Student: What kind of surface does this 68-residue minibinder cover on its target, a PABS domain-containing protein from Verrucomicrobiota?

The target is: MSTTASYSEQHMAELACSTLPAKPRILIGGLGFGFTLRRVLELSPPDAIVDVAELLPEIVAWNREFLQSVNGDLLDDPRVRIHVRDVAELIDRCGQDRYHAILLDVDNSPDPLVQQGNARLYNRGGITRTTAALHPKGRVVFWSANRDKHFAESLGRVFKQVECVGAKAYPQAKKITHTLFVADRD

The starting binder is: SEADARDDLLEERDYVIQVRGFRRLVELALNSGSPAAMAEGRQLMRDLAEMFVRRNARRARRAERHAQ

Backbone model:
């Protein structure tokens, strides 16, 4: 860890942003505590555009209000565009402004309170719409609490290149706690 | 040192577990829509920010000792 960001957010960002072109467009689904965004900005050139979708306006306000001591003026970086909306809407409406990297760190739990908002991204339609939002050779990374073989197979029906990375919560951990699904568009 | 490396590992493990759990609780509190639950979510976010600050300060002091 080179900063205050947690290891899993840094790992996800490093996978998603490993081969960015000049002037990349990057989409982050979920602001959380800002650690994914912080790492993405560290890996991105100064002319990048980083769209962040956060459904809950309170999370954005609290990042500004409480997390400045941790992340600094992260949300004021000129590359950052904060959208208080469902990330699925940005994916559906990107048109020709496709993304070179998409990072989806959303819970795919069967919990009914979360399921309605997140299930769309992980189902067949969501995978197809995500592919349409990617540039050729663009990359999407999905965070998942589970090593879901069926989800990996669903990705494989749409993406030619899919990798399942068993990931640790921190570098020295002894067990895998989540899976990062990395899919590259042709 | 080995003791410092072990302390860093245990702290990071607890930190990651707490961060993921607290993020989930904050989201549930906000989705409930109740003023009391939103006040709890706000307080949890503040507590996490303070925990991050203390962790960073502790790591900075440890790094200074090892640089001497």

Tutor: Its two helices cover a hydrophobic patch formed by target F33, F35, W62, F66, L67 and V70. Acidic target residues such as E9, E58, E65 and D111 lie around it, and the binder also reaches a loop carrying A169 and Y170. All structures and binding outcomes here are computational estimates, with no measurement behind them.

Student: What happens with R to Y at position 24 and S to N at position 34?

Tutor: This is expected to help greatly, and the variant becomes the running best. In the first helix, binder R24 forms a salt bridge with target D111, whereas Y24 lies against target S109 and V114. Binder R20 gains a hydrogen bond to target N108, and binder R23 gains one to the backbone of target D105. Loop position 34 has no lasting contact either way. The ring may seat the helix better, but neither replacement is tested alone.

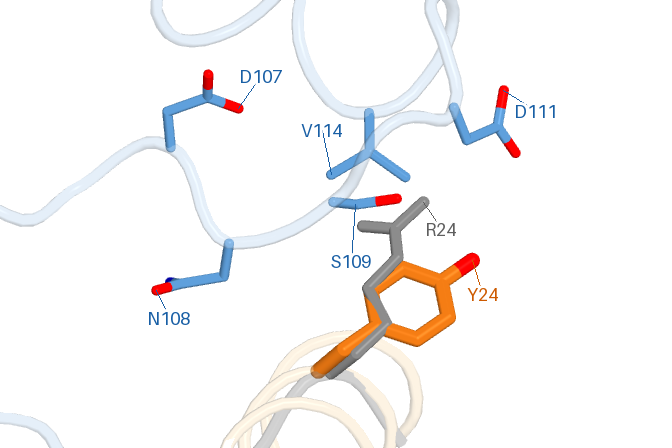
R to Y at position 24, with the old side chain gray, the new one orange and target residues, including S109, D111 and V114, blue. These views use one predicted model apiece and draw its polar contacts as dashes; only those that persist from model to model count as bonds in the text.

Student: Building on that, what about R to K at position 13 and N to Y at position 56?

Tutor: The pair is expected to hurt badly. Binder R13 rests on target Y170, while binder N56 only grazes target V70. The variant cannot be placed reliably, so its contacts are unknown. Lysine may stack less well on an aromatic ring than arginine's flat tip does.

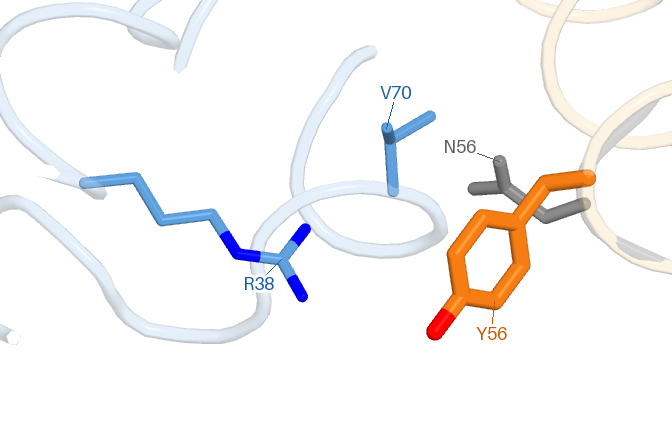
N to Y at position 56, overlaid on the earlier pose near target R38 and V70.

Student: And G to I at position 41 with F to Y at position 52?

Tutor: That is expected to hurt. In the second helix, I41 packs against target W62, which the glycine hardly reaches. Binder F52 sits among target F33, F35, L67 and V70, but Y52 trades F33 and L67 for T3 and A5. The added hydroxyl may suit this oily patch poorly, although the bulk at 41 could also be responsible.

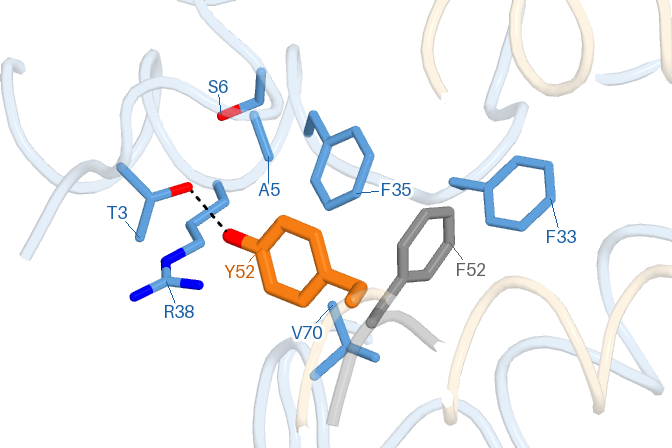
F to Y at position 52, with target T3, A5, F33, F35 and V70.

Student: How do Y to H at position 24 and F to L at position 52 fare?

Tutor: They are expected to hurt considerably. Binder H24 loses the tyrosine's packing with target S109 and V114. Binder L52 still meets target F35 and V70 but misses F33 and L67. Both side chains are smaller, so they probably cover the surface less fully.

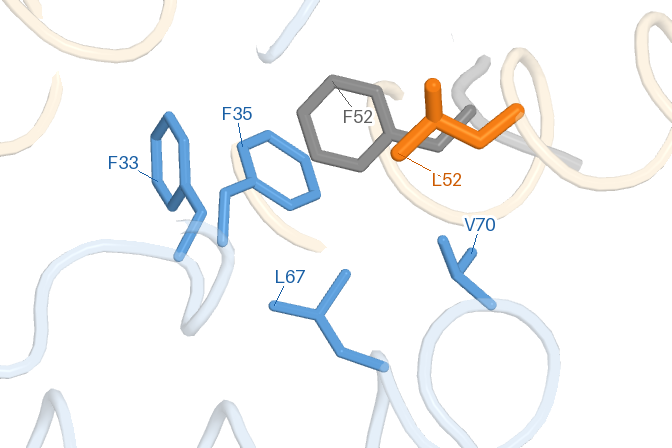
F to L at position 52, beside target F33, F35, L67 and V70.

Student: What of M to I at position 45 and A to T at position 49?

Tutor: Expect these to hurt a great deal. Binder M45 nestles among target F33, W62, F66 and L67, and binder A49 touches F66. No dependable pose emerges for the variant. Both new residues branch near the backbone, which could strain the helix or crowd a close fit.

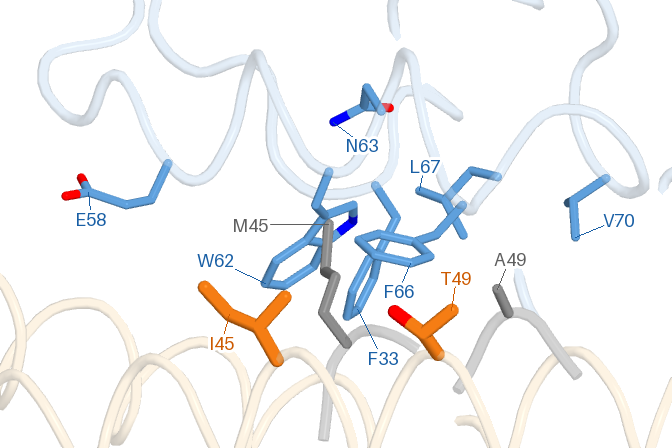
M to I at position 45 and A to T at position 49, with target F33, W62, F66 and L67.

Student: Suppose the replacements are R to Q at position 42 and F to M at position 52.

Tutor: They are expected to hurt severely. Binder R42 lies along target W62 and F66 and forms a salt bridge with E65. Glutamine lacks that charge, and methionine lacks the ring that binder F52 sets against target F33 and F35. Either loss might matter, but the variant's placement is too uncertain to tell.

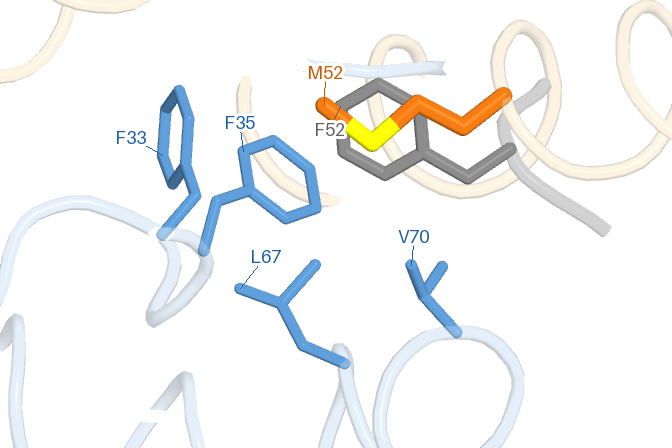
F to M at position 52, near target F33, F35, L67 and V70.

Student: What about E to A at position 27 with R to F at position 42?

Tutor: This too is expected to hurt greatly. Binder E27 sits near the like charge of target E54, yet it also touches L56 and hydrogen-bonds to N108. Alanine would remove the bond along with any repulsion, and binder F42 cannot form a salt bridge with target E65. With no trustworthy new pose, these are only possible causes.

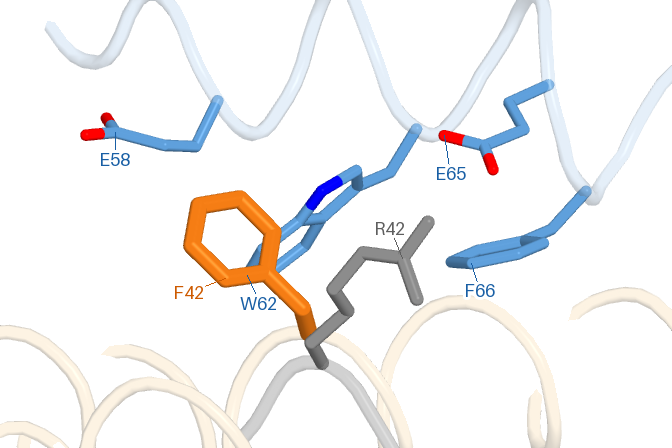
R to F at position 42, overlaid on the earlier pose by target W62, E65 and F66.

Student: And E to Y at position 12 with R to Q at position 42?

Tutor: Together they are expected to hurt sharply. Binder E12 only brushes target S6, Y7 and A169, and the variant has no reliable placement. Losing the charge at 42 is a recurring suspect, though a bulky tyrosine at the edge could contribute.

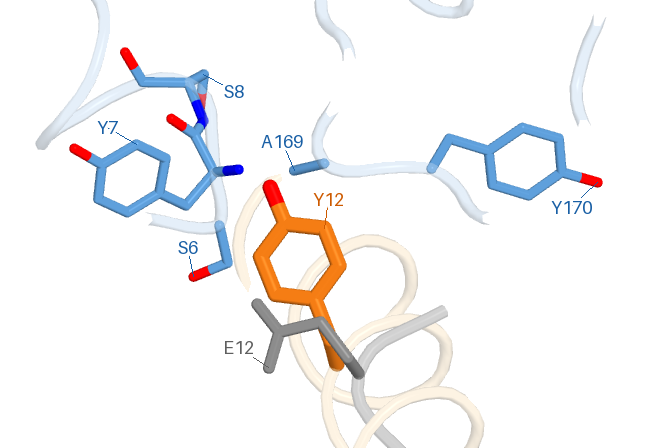
E to Y at position 12, overlaid on the earlier pose near target S6, Y7 and A169.

Student: What comes of R to M at position 42 and L to N at position 48?

Tutor: The variant is expected to hurt binding substantially. Its pose is unresolved, but methionine cannot pair with target E65, and asparagine puts a polar amide where binder L48 covers target F33. Burying an amide without a hydrogen-bond partner is usually costly.

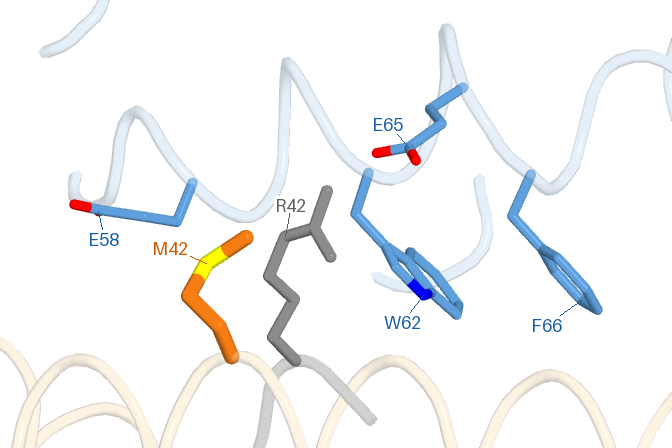
R to M at position 42, with target E58, W62, E65 and F66.

Student: How about E to D at position 12 and V to I at position 53?

Tutor: These are expected to hurt. Binder D12 gains a hydrogen bond to target T4. However, I53 only skims target S69, where the valine packs, and binder F52 loses target L67. Looser packing along the second helix may outweigh the new bond.

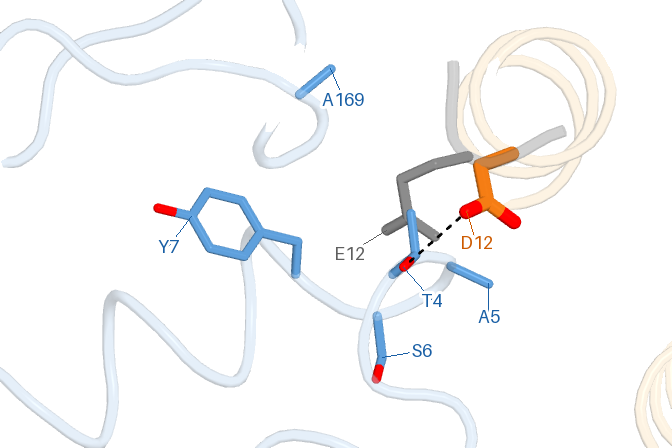
E to D at position 12, near target T4, S6, Y7 and A169.

Student: What happens with Q to E at position 18 and Y to R at position 24?

Tutor: They are expected to help greatly, giving a new running best that also keeps N34. The binder shifts. E18 packs against target F33, where Q18 has no steady contact, while the restored R24 holds no steady partner. Binder E11, Y15 and F22 gain packing with target Y170, A169 and G32, respectively, and binder R20 loses its links to target D105 and N108. The gain may come from this overall reseating. Local contacts alone do not explain it, especially as E18 approaches the like charge of target E9.

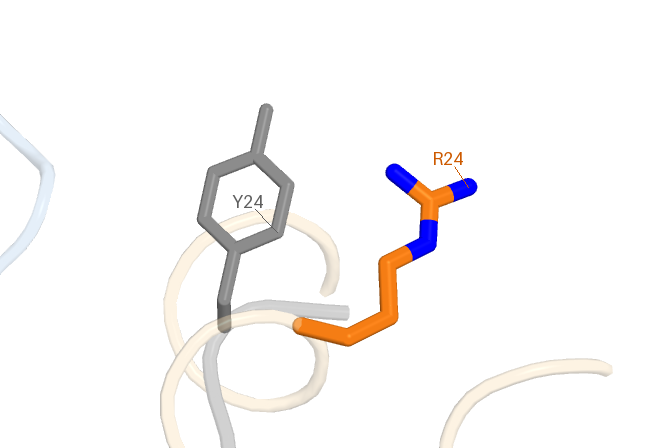
Y to R at position 24, with the old binder overlaid on the new pose and no target residue near enough to draw.

Student: From there, what about F to W at position 22 and L to K at position 30?

Tutor: That combination is expected to hurt badly. Binder W22 keeps the phenylalanine's contacts with target G32, F33 and I59 and adds W62. Binder K30 keeps target L56, leaves D111 and forms a salt bridge with E58. But the pose shifts, and binder E11, Y15 and E18 lose their newly acquired packing. Attractive local contacts may come at the expense of the rest of the helix.

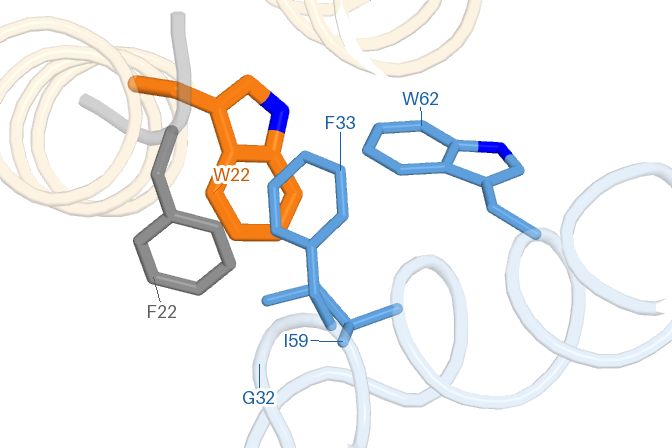
F to W at position 22, with target G32, F33, I59 and W62.

Student: And L to F at position 25 with R to I at position 46?

Tutor: Those are expected to hurt heavily. Binder L25 fits against target F33 and W62, and binder R46 lies on target F66. The variant finds no convincing pose. Phenylalanine might overfill the space at 25, or isoleucine might lack the reach at 46.

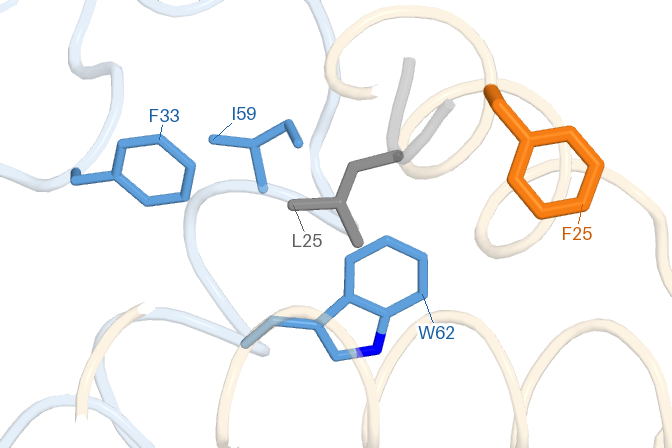
L to F at position 25, overlaid on the earlier pose beside target F33, I59 and W62.

Student: What do E to Q at position 18 and F to Q at position 22 do?

Tutor: They are expected to hurt a lot. Binder E18 and F22 both touch target F33, whereas neither glutamine keeps a steady contact, and the binder sits differently. Losing the ring against a hydrophobic surface is a plausible cause, though it cannot be separated from the change at 18.

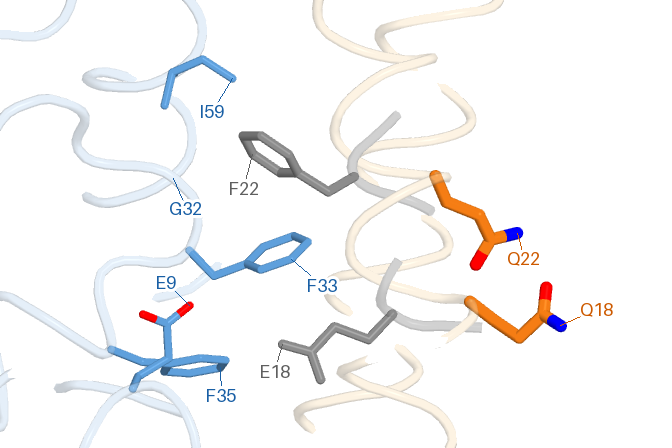
F to Q at position 22 and E to Q at position 18, with target E9, G32, F33 and I59.

Student: What about L to P at position 30 and R to Q at position 42?

Tutor: This is expected neither to help nor to hurt appreciably, so the running best stays. Binder L30 packs against target L56 and D111, while P30 only grazes L56. Binder Q42 keeps target F66 but loses W62. R42 already lacks its salt bridge to target E65 in this running best, which may explain why glutamine is tolerated here. Alternatively, the accompanying replacements may account for the earlier setbacks.

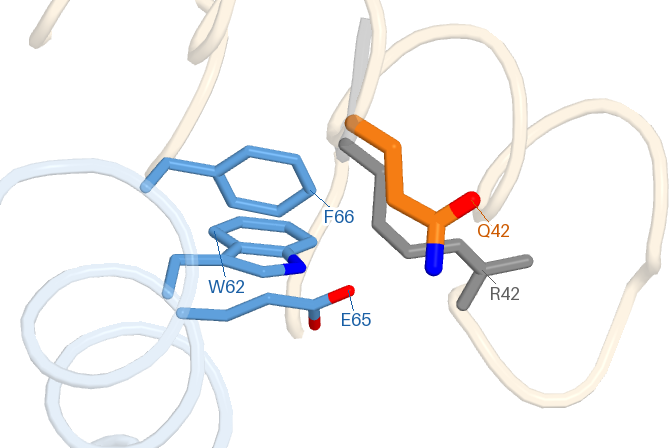
R to Q at position 42, beside target W62, E65 and F66.

Student: And L to I at position 28 with R to N at position 55?

Tutor: The pair is expected to hurt markedly. Binder position 28 trades a faint touch on target W62 for one on D111, position 55 loses its slight contact with target F35, and the binder adopts another pose. Such light contacts do not explain the result. Both new residues favor helices less, which might play a part.

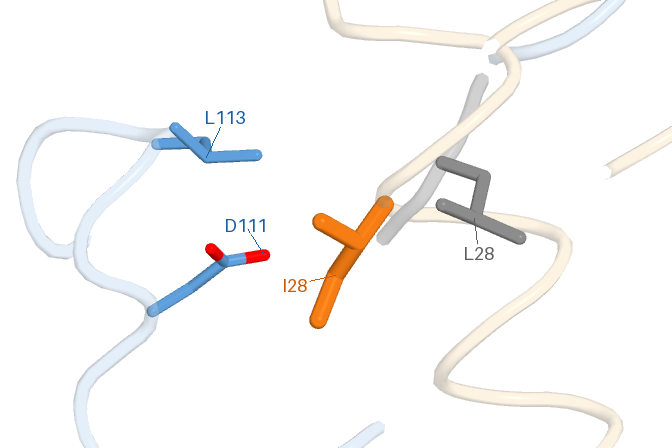
L to I at position 28, with the old binder overlaid on the new pose near target D111 and L113.

Student: Which design is best overall?

Tutor: The one carrying Q to E at position 18 and S to N at position 34, with position 24 back to R. Together these are expected to help greatly over the start, and the interface is predicted with confidence.

Its sequence is: SEADARDDLLEERDYVIEVRGFRRLVELALNSGNPAAMAEGRQLMRDLAEMFVRRNARRARRAERHAQ

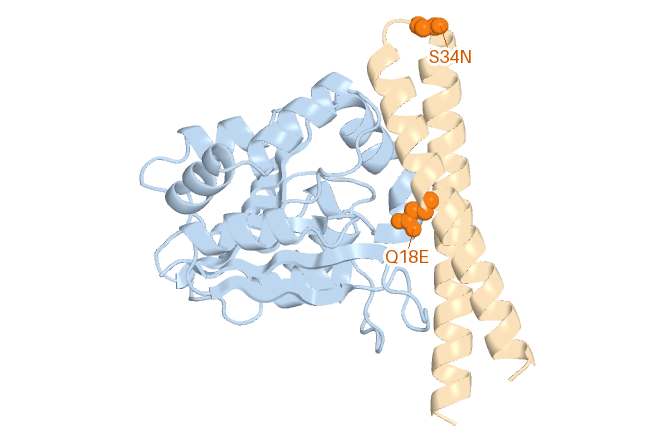
The whole final complex, with the target pale blue, the binder pale orange and the side chains that differ from the start as orange spheres.

Student: So what does this target want from a binder?

Tutor: The predictions favor close hydrophobic cover around target F33, W62 and F66. On the binder, that means phenylalanine at 22 and 52, leucine at 25 and 48, flexible methionine at 45 and a long side chain at 46. They also favor the pose in which binder E18 meets target F33, and binder E11 and Y15 reach target Y170 and A169. At the edges, binder S32 and R62 hydrogen-bond to target E58 and Q172, and position 42 appears to tolerate glutamine.

They disfavor variants that make the central side chains polar, bulkier or branched near the backbone, and those that gain a local contact while losing packing elsewhere. Since the replacements come in pairs, each preference at a single position remains an inference.